The surface that this nanobody covered lay on an N-acetyltransferase from Corynebacterium, where a helix rich in lysine and arginine ran beside a patch of beta strands. Every structure here was modelled, and each verdict on binding was a prediction drawn from the modelled interface, with nothing measured.

The target sequence was: MTLVDKKNNDVSVSRNEAESRYEITYADAAKPAGFAEYLINDNDRIFYHTEIDDQFGGRGLASILVGEALKDTFPSGQVVVGLCPFVKGHVEKKGYDGAYRDGTKDDMAFIREMKR

The starting nanobody was: QVKLEESGGGLVQAGGSLRLSCAASGSVDDNYFVGWFRQAPGKEREFVADIYLGLGTTYYADSVKGRFTIYRDNYKNTVYLQMNSLKPEDTAVYYCNALHISSTPGYWGQGTQVTVSS

Structure prediction before any mutation:
Amino acid sequence: MTLVDKKNNDVSVSRNEAESRYEITYADAAKPAGFAEYLINDNDRIFYHTEIDDQFGGRGLASILVGEALKDTFPSGQVVVGLCPFVKGHVEKKGYDGAYRDGTKDDMAFIREMKR
Amino acid sequence: QVKLEESGGGLVQAGGSLRLSCAASGSVDDNYFVGWFRQAPGKEREFVADIYLGLGTTYYADSVKGRFTIYRDNYKNTVYLQMNSLKPEDTAVYYCNALHISSTPGYWGQGTQVTVSS
């Protein structure tokens, strides 16, 4: 099924492994409209930051992006860790059939250590 | 860009207290860790404490737990380090640091001297 924003414009979601993030991109665009960043710690896929370019706000892009990111993560068997409030909120409202847990202070410390 | 200005350092007797301030300007928002490192003469710079602004979560080095408290001003882009029960071994230059959760490297202040006399 074709992915569309609230204004019925075509979008796609892809995983950029080199940048460790999922990206949402309009069909004609050269650059992503937004992204969901993650880091992997053992079997945990820790989603720590979700961002949509301000010019594309209010179009449902973050929900599409996170929904597709979780669909892509499901077959890996990894635990989705909702450190980012958008991912946590998405799972709370829409559910997720895979393994999930809320992020903790220790997960945030791991992100900080990897960014240092 | 991010600019950090520390203040509140000085000379204090052992057992005393000081409060350091780090005023952040520029693009600092809720996606940053803001906090403090310190460096004594002849030693490596070491972590003291920081706070993740988005959630208010705080982190402390073991050597300062129970004595130091980090917190933010809700109305200003300022992070404070309340240092109680100071010891001579707390003597160091204290540096403010700001680190965005998405990017590296972080930003550093110029430092403020804290000297604890015995």
């Amino acid at each position: 099924m074709t992915l569309v924003d609230k204004k019925n414009n075509d979008v796609s979601v892809s995983r950029n492994e080199a940048e460790s993030r999922y990206e949402i991109t309009y069909a004609d665009a050269a650059k992503p409209a937004g992204f969901a960043e993650y880091l992997i710690n053992d079997n945990d896929r820790i989603f720590y930051h979700t961002e949509i370019d301000d010019q594309f706000g209010g179009r449902g892009l973050a929900s599409i992006l996170v929904g597709e990111a979780l669909k892509d993560t499901f077959p890996s068997g990894q635990v989705v860790v909702g450190l980012c409030p958008f991912v946590k909120g998405h799972v709370e409202k829409k559910g997720y059939d895979g393994a999930y847990r809320d992020g903790t202070k220790d997960d945030m410390a791991f992100i900080r250590e990897m960014k240092r | 860009q991010v600019k950090l200005e520390e203040s509140g350092g000085g000379l204090v007797q052992a057992g005393g207290s000081l409060r350091l301030s780090c005023a952040a300007s520029g693009s600092v928002d809720d996606n940053y860790f803001v906090g403090w490192f310190r460096q004594a003469p002849g030693k490596e710079r070491e972590f003291v404490a920081d706070i993740y602004l988005g959630l208010g979560t705080t982190y402390y080095a073991d050597s300062v737990k129970g004595r130091f408290t980090i917190y933010r001003d809700n109305y200003k882009n300022t992070v404070y380090l309340q240092m109680n029960s100071l010891k001579p071994e707390d003597t160091a230059v204290y540096y403010c640091n700001a680190l965005h959760i998405s990017s590296t490297p972080g930003y550093w202040g110029q430092g403020t001297q804290v000297t604890v006399s015995s």

Residues are numbered sequentially along each chain, without an antibody numbering scheme. At the outset, the binder's CDR1 and CDR2 loops met the target's helix around Met108 and Arg112, while CDR3 stretched from Lys115 to the strands. Mutations were always made in the binder, on the best design so far.

The first mutant combined p.Asp50Thr and p.Ser102Thr. Asp50, in CDR2, had formed salt bridges with the target's Arg112 and Arg116, and Ser102, in CDR3, had hydrogen-bonded to its Glu37. The model expected binding to fall sharply, and could not place the binder reliably. Losing a negative charge beside the arginines was a plausible cause, though either mutation could have contributed.

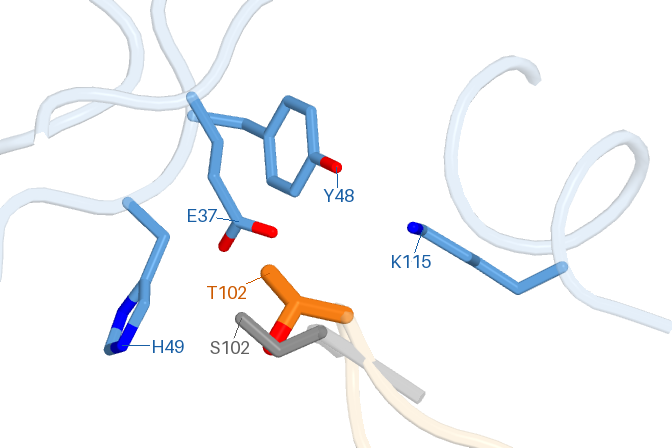
The p.Ser102Thr site near target Glu37, Tyr48, His49 and Lys115, with the mutant laid onto the earlier pose (old side chain gray, new orange, target residues blue). Each close-up shows one of several predicted models, with close polar atoms joined by dashes; only those that persist from model to model count as bonds in the text.

Next came p.Thr58Trp and p.Tyr59Trp in CDR2. Thr58's backbone had hydrogen-bonded to the target's Lys105, and Tyr59 had lain along Lys105, Met108, Ala109 and Arg112. The pair was expected to improve binding, and was kept. Trp58 only grazed Lys105, while Trp59 covered the other helix residues, a surface that plausibly suited its broad ring. CDR3 also gained hydrogen bonds, from Asn97 to Arg112 and from Ile101's backbone to Lys115, so the benefit may have been partly indirect.

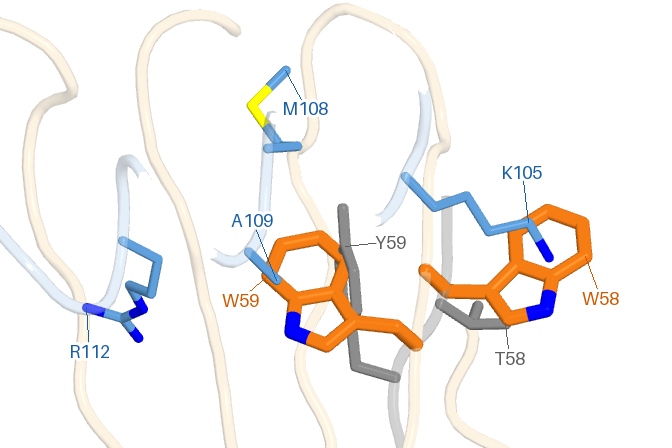
The p.Thr58Trp and p.Tyr59Trp sites beside target Lys105, Met108, Ala109 and Arg112.

With p.Leu55Ile and p.Asn97Gln, the changes fell on a leucine that brushed the target's Leu83, Pro85 and Met108, and the asparagine bonded to Arg112. Against the best design so far, this mutant lost on predicted affinity. Gln97 kept the bond, but Trp59 came away from Arg112 and Ile101's backbone bond disappeared, perhaps because the longer side chain shifted the fit.

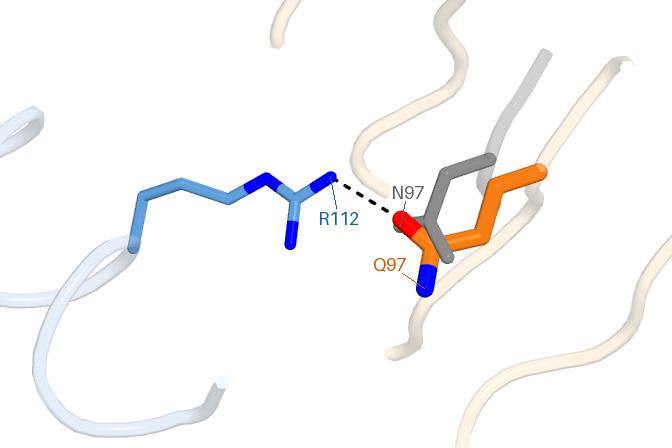
The p.Asn97Gln site beside target Arg112.

Then p.Gly35Glu was paired with p.Ile101Ala. Gly35, in CDR1, had been just within reach of the target's Arg112, and Ile101 had rested on its Tyr48 and His49. The binder was now predicted to bind far less readily, and no dependable pose emerged. Alanine may have left the aromatic patch uncovered, or glutamate may have lacked room.

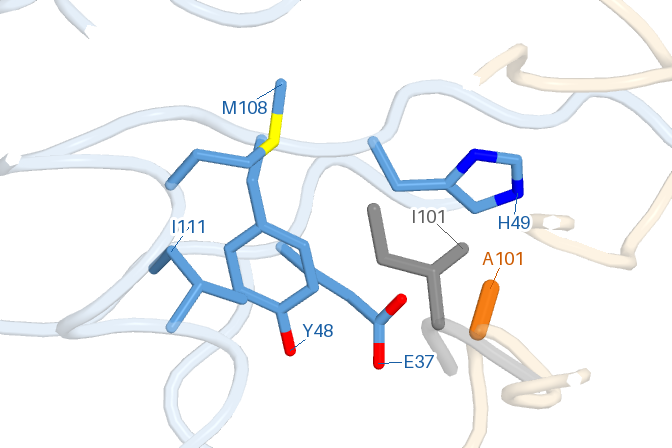
The p.Ile101Ala site among target Glu37, Tyr48, His49, Met108 and Ile111.

Another mutant joined p.Asp50Thr to p.Ser103Phe, replacing the aspartate paired with the target's Arg112 and a serine that skimmed Lys115. The model expected binding to drop steeply, and the binder's position was uncertain. Suspicion again fell on the missing charge, although the bulky phenylalanine could not be excluded.

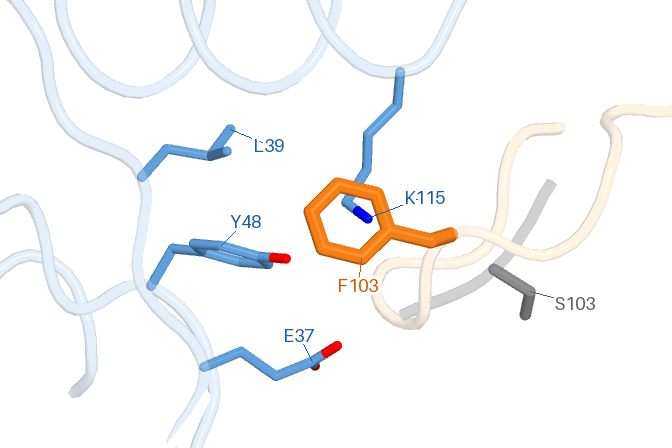
The p.Ser103Phe site near target Glu37, Leu39, Tyr48 and Lys115, with the mutant laid onto the earlier pose.

In CDR3, p.Asn97Ser and p.Ile101Val shortened the residue bonded to the target's Arg112 and the one resting on Tyr48 and His49. Together they were expected to weaken binding greatly. Val101 still met those rings but lost the backbone bond to Lys115, Ser97 found no lasting partner, and the binder's Leu99 slipped off the helix. The loop seemed to need more reach.

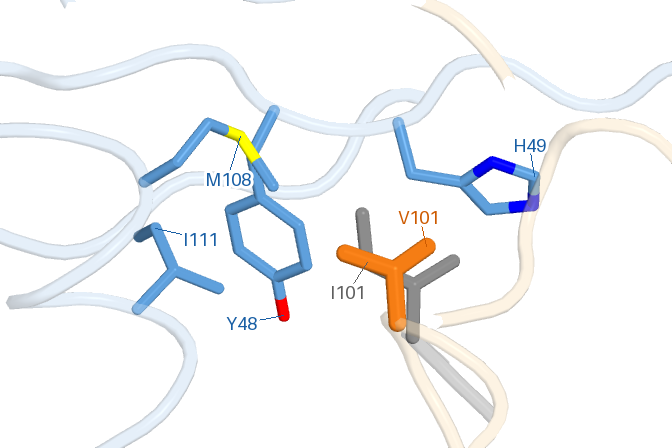
The p.Ile101Val site near target Tyr48, His49, Met108 and Ile111.

The pair p.Asn31Gln and p.Ser102Thr altered a CDR1 residue at the fringe of the target's His49 and the serine then hydrogen-bonded to Glu37 and His49. This mutant lost heavily on predicted affinity. Gln31 remained marginal, while Thr102 touched His49 without either bond, and Ile101's backbone bond went too. Threonine's extra methyl may have turned the hydroxyl away from its partners.

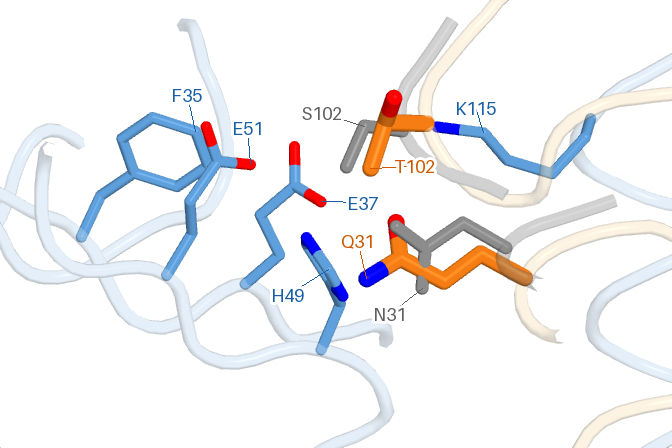
The p.Asn31Gln and p.Ser102Thr sites near target Phe35, Glu37, His49, Glu51 and Lys115.

On its own, p.Thr57Leu changed a CDR2 residue that had leaned on the target's Lys105. The binder was now predicted to bind more readily, and this became the best design so far. Leu57 reached Met108 as well, and Trp59 and Ile101 regained contact with Lys105 and Met108, respectively. Leucine probably suited the greasy surface formed by methionine and the lysine's hydrocarbon stem.

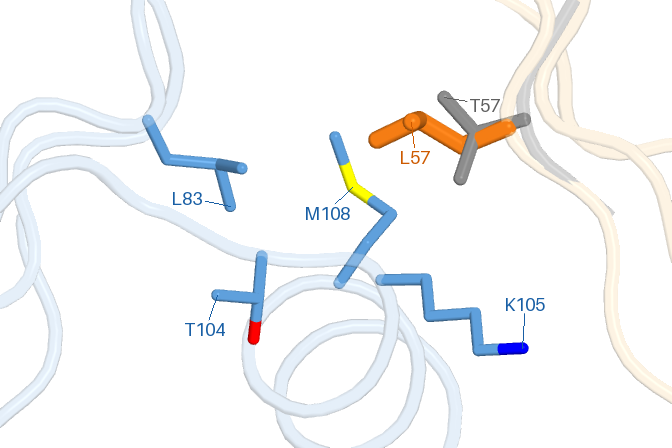
The p.Thr57Leu site near target Leu83, Thr104, Lys105 and Met108.

Then came p.Asn97Asp and p.Leu99Gln, both facing the target's Arg112, the asparagine through a hydrogen bond and the leucine through simple contact. The model expected binding to rise, and both were carried forward. Asp97 made a salt bridge with Arg112, while Gln99 hydrogen-bonded to that arginine and to the backbone of Lys115. Polar partners apparently suited this charged end of the helix, though the two contributions could not be separated.

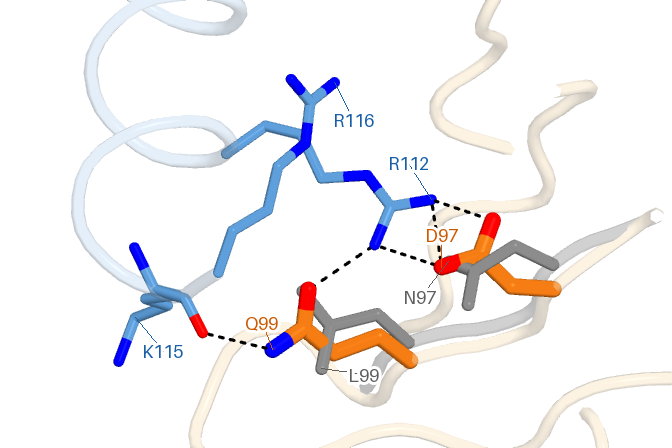
The p.Asn97Asp and p.Leu99Gln sites beside target Arg112, Lys115 and Arg116.

In CDR2, p.Asp50Gly and p.Leu55Trp replaced the aspartate, once more bridging the target's Arg112 and Arg116, and the leucine now against Pro85. They were expected to weaken binding severely, and the model settled on no trustworthy arrangement. Glycine offered the arginines no charge, and tryptophan may have crowded the proline.

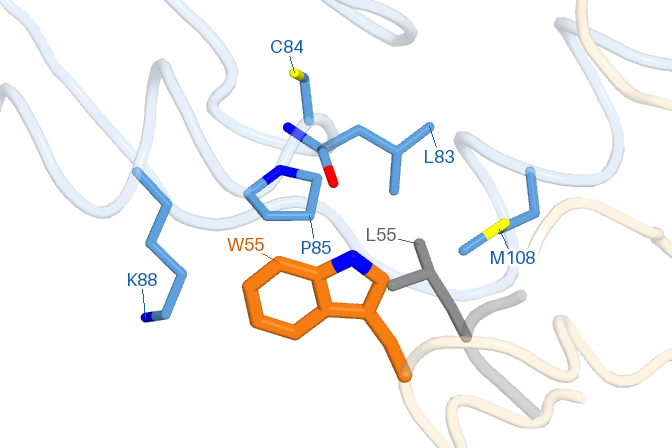
The p.Leu55Trp site near target Leu83, Cys84, Pro85, Lys88 and Met108.

With p.Asp50Glu and p.Leu57Phe, that same aspartate was lengthened, and the leucine on the target's Lys105 and Met108 became aromatic. The mutant trailed the best design so far by a wide margin in predicted affinity. Glu50 paired with Arg112 but not Arg116, Phe57 additionally reached the target's Thr104, and Trp59 left Arg112. Charge alone was seemingly not enough, as either larger side chain could have displaced the binder.

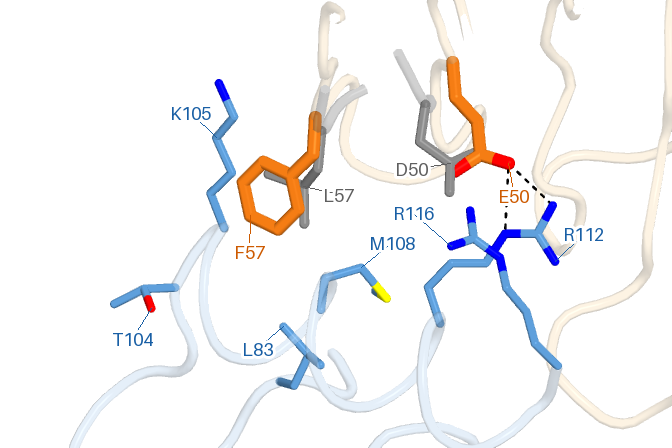
The p.Asp50Glu and p.Leu57Phe sites near target Leu83, Thr104, Lys105, Met108, Arg112 and Arg116.

The lone mutation p.Gln99Pro removed the glutamine linking the target's Arg112 and Lys115. The binder was now predicted to bind much less readily. Pro99 merely touched Arg112. Proline has no hydrogen-bond donor and constrains the backbone, and both properties probably mattered.

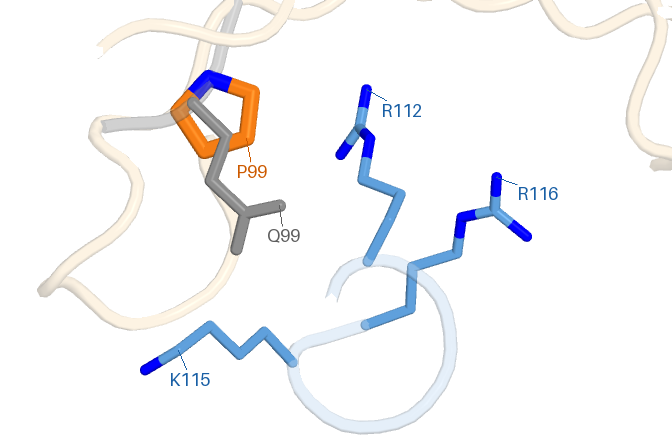
The p.Gln99Pro site beside target Arg112, Lys115 and Arg116.

Next, p.Trp59Leu and p.Gln99Glu changed the ring over the target's Met108, Ala109 and Arg112, along with that same glutamine. The model expected binding to fall a long way, and gave no reliable pose. Leucine would cover less helix, and glutamate, despite its complementary charge, cannot donate a hydrogen bond to a backbone carbonyl. Either could have been responsible.

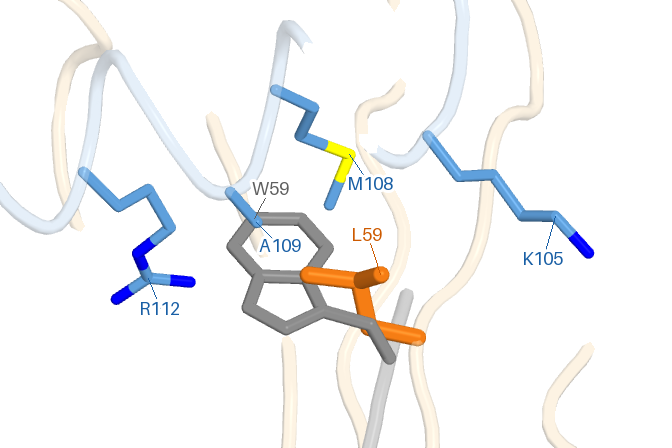
The p.Trp59Leu site beside target Lys105, Met108, Ala109 and Arg112.

The combination of p.Leu57Tyr and p.Gln99Asp revisited the leucine on the target's Lys105 and Met108 and the glutamine between Arg112 and Lys115. It was expected to weaken binding substantially. Tyr57 kept leucine's contacts and added the target's Thr104, while Asp99 formed a salt bridge with Arg112 but lost Lys115. The new charge apparently could not replace glutamine's link, though the ring may have shared the blame.

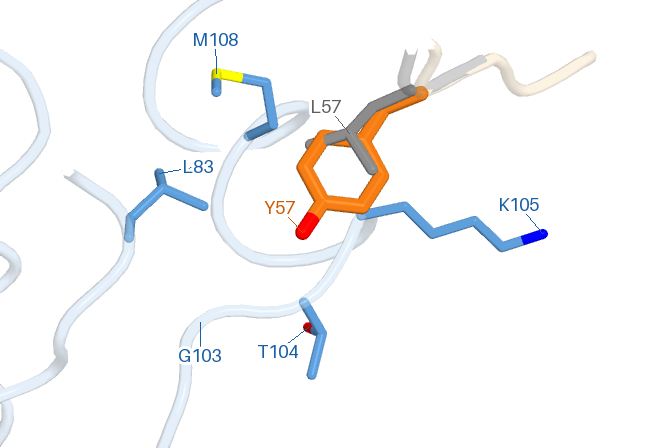
The p.Leu57Tyr site near target Leu83, Gly103, Thr104, Lys105 and Met108.

Back in CDR3, p.Ile101Gly and p.Ser103Gln replaced the isoleucine spanning the target's Tyr48, His49 and Met108, and the serine at the edge of Lys115. This mutant lost badly on predicted affinity and could not be positioned with confidence. Glycine probably emptied a hydrophobic contact and loosened the loop, while the glutamine's part remained unknown.

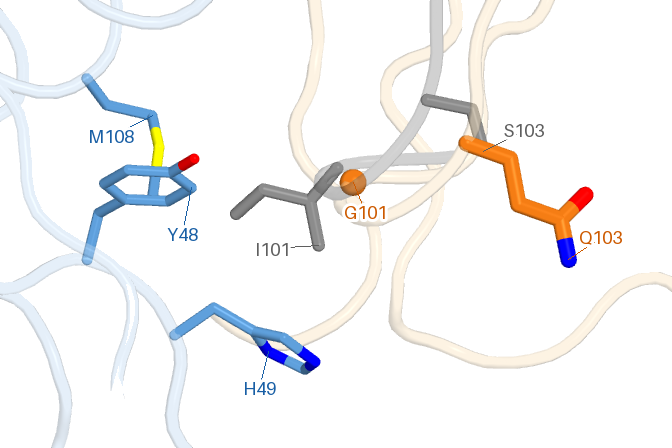
The p.Ile101Gly and p.Ser103Gln sites near target Tyr48, His49 and Met108, with the mutant laid onto the earlier pose.

The mutations p.Val34Phe and p.Ser102Arg changed a CDR1 valine that scarcely met the target's Arg112 and the serine bonded to Glu37. The binder was now predicted to bind less readily. Phe34 stayed peripheral. Arg102 lay against the target's Phe35 and His49 and paired with Glu51, but gave up the Glu37 bond and approached the positive Arg21, which may have outweighed those gains.

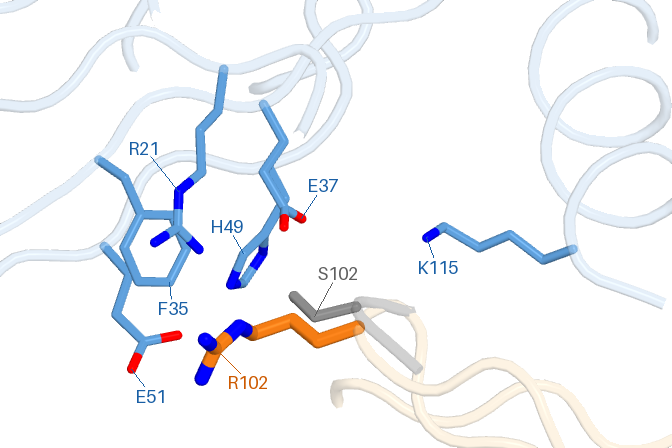
The p.Ser102Arg site among target Arg21, Phe35, Glu37, His49, Glu51 and Lys115.

The best design overall therefore carried p.Thr57Leu, p.Thr58Trp, p.Tyr59Trp, p.Asn97Asp and p.Leu99Gln. It was predicted to bind far better than the starting nanobody, with a confidently modelled interface.

Its sequence was: QVKLEESGGGLVQAGGSLRLSCAASGSVDDNYFVGWFRQAPGKEREFVADIYLGLGLWWYADSVKGRFTIYRDNYKNTVYLQMNSLKPEDTAVYYCDAQHISSTPGYWGQGTQVTVSS

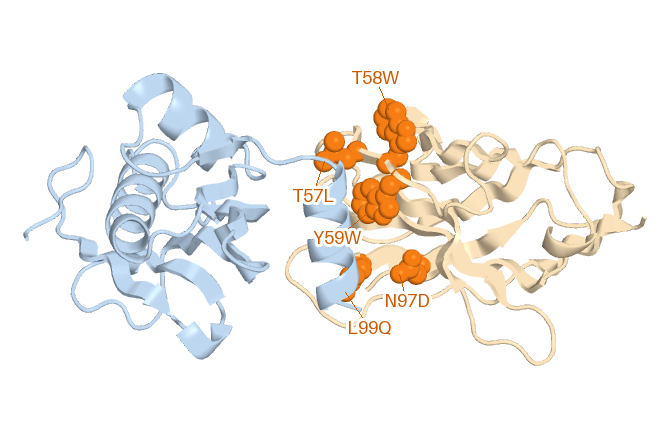
The final complex, with the target pale blue, the binder pale orange and the side chains that differ from the start as orange spheres.

For this target, the predictions favored short acidic side chains at binder positions 50 and 97, facing Arg112, with Asp50 also reaching Arg116. They favored glutamine at 99 to link Arg112 with the backbone of Lys115. The helix around Met108 was best served by hydrophobic cover from the binder's Leu57 and Trp59, the latter introduced with Trp58, alongside the unchanged Phe33 and Tyr52. On the strands, the preferred residues were isoleucine at 101 against Tyr48 and His49, and a small serine at 102 for Glu37.

The clearest thing to avoid was proline at 99. Replacing Asp50, shrinking Ile101, enlarging Ser102, or putting a ring at 57 or an acid at 99 also went with poorer predicted binding, although each was tested only alongside another mutation.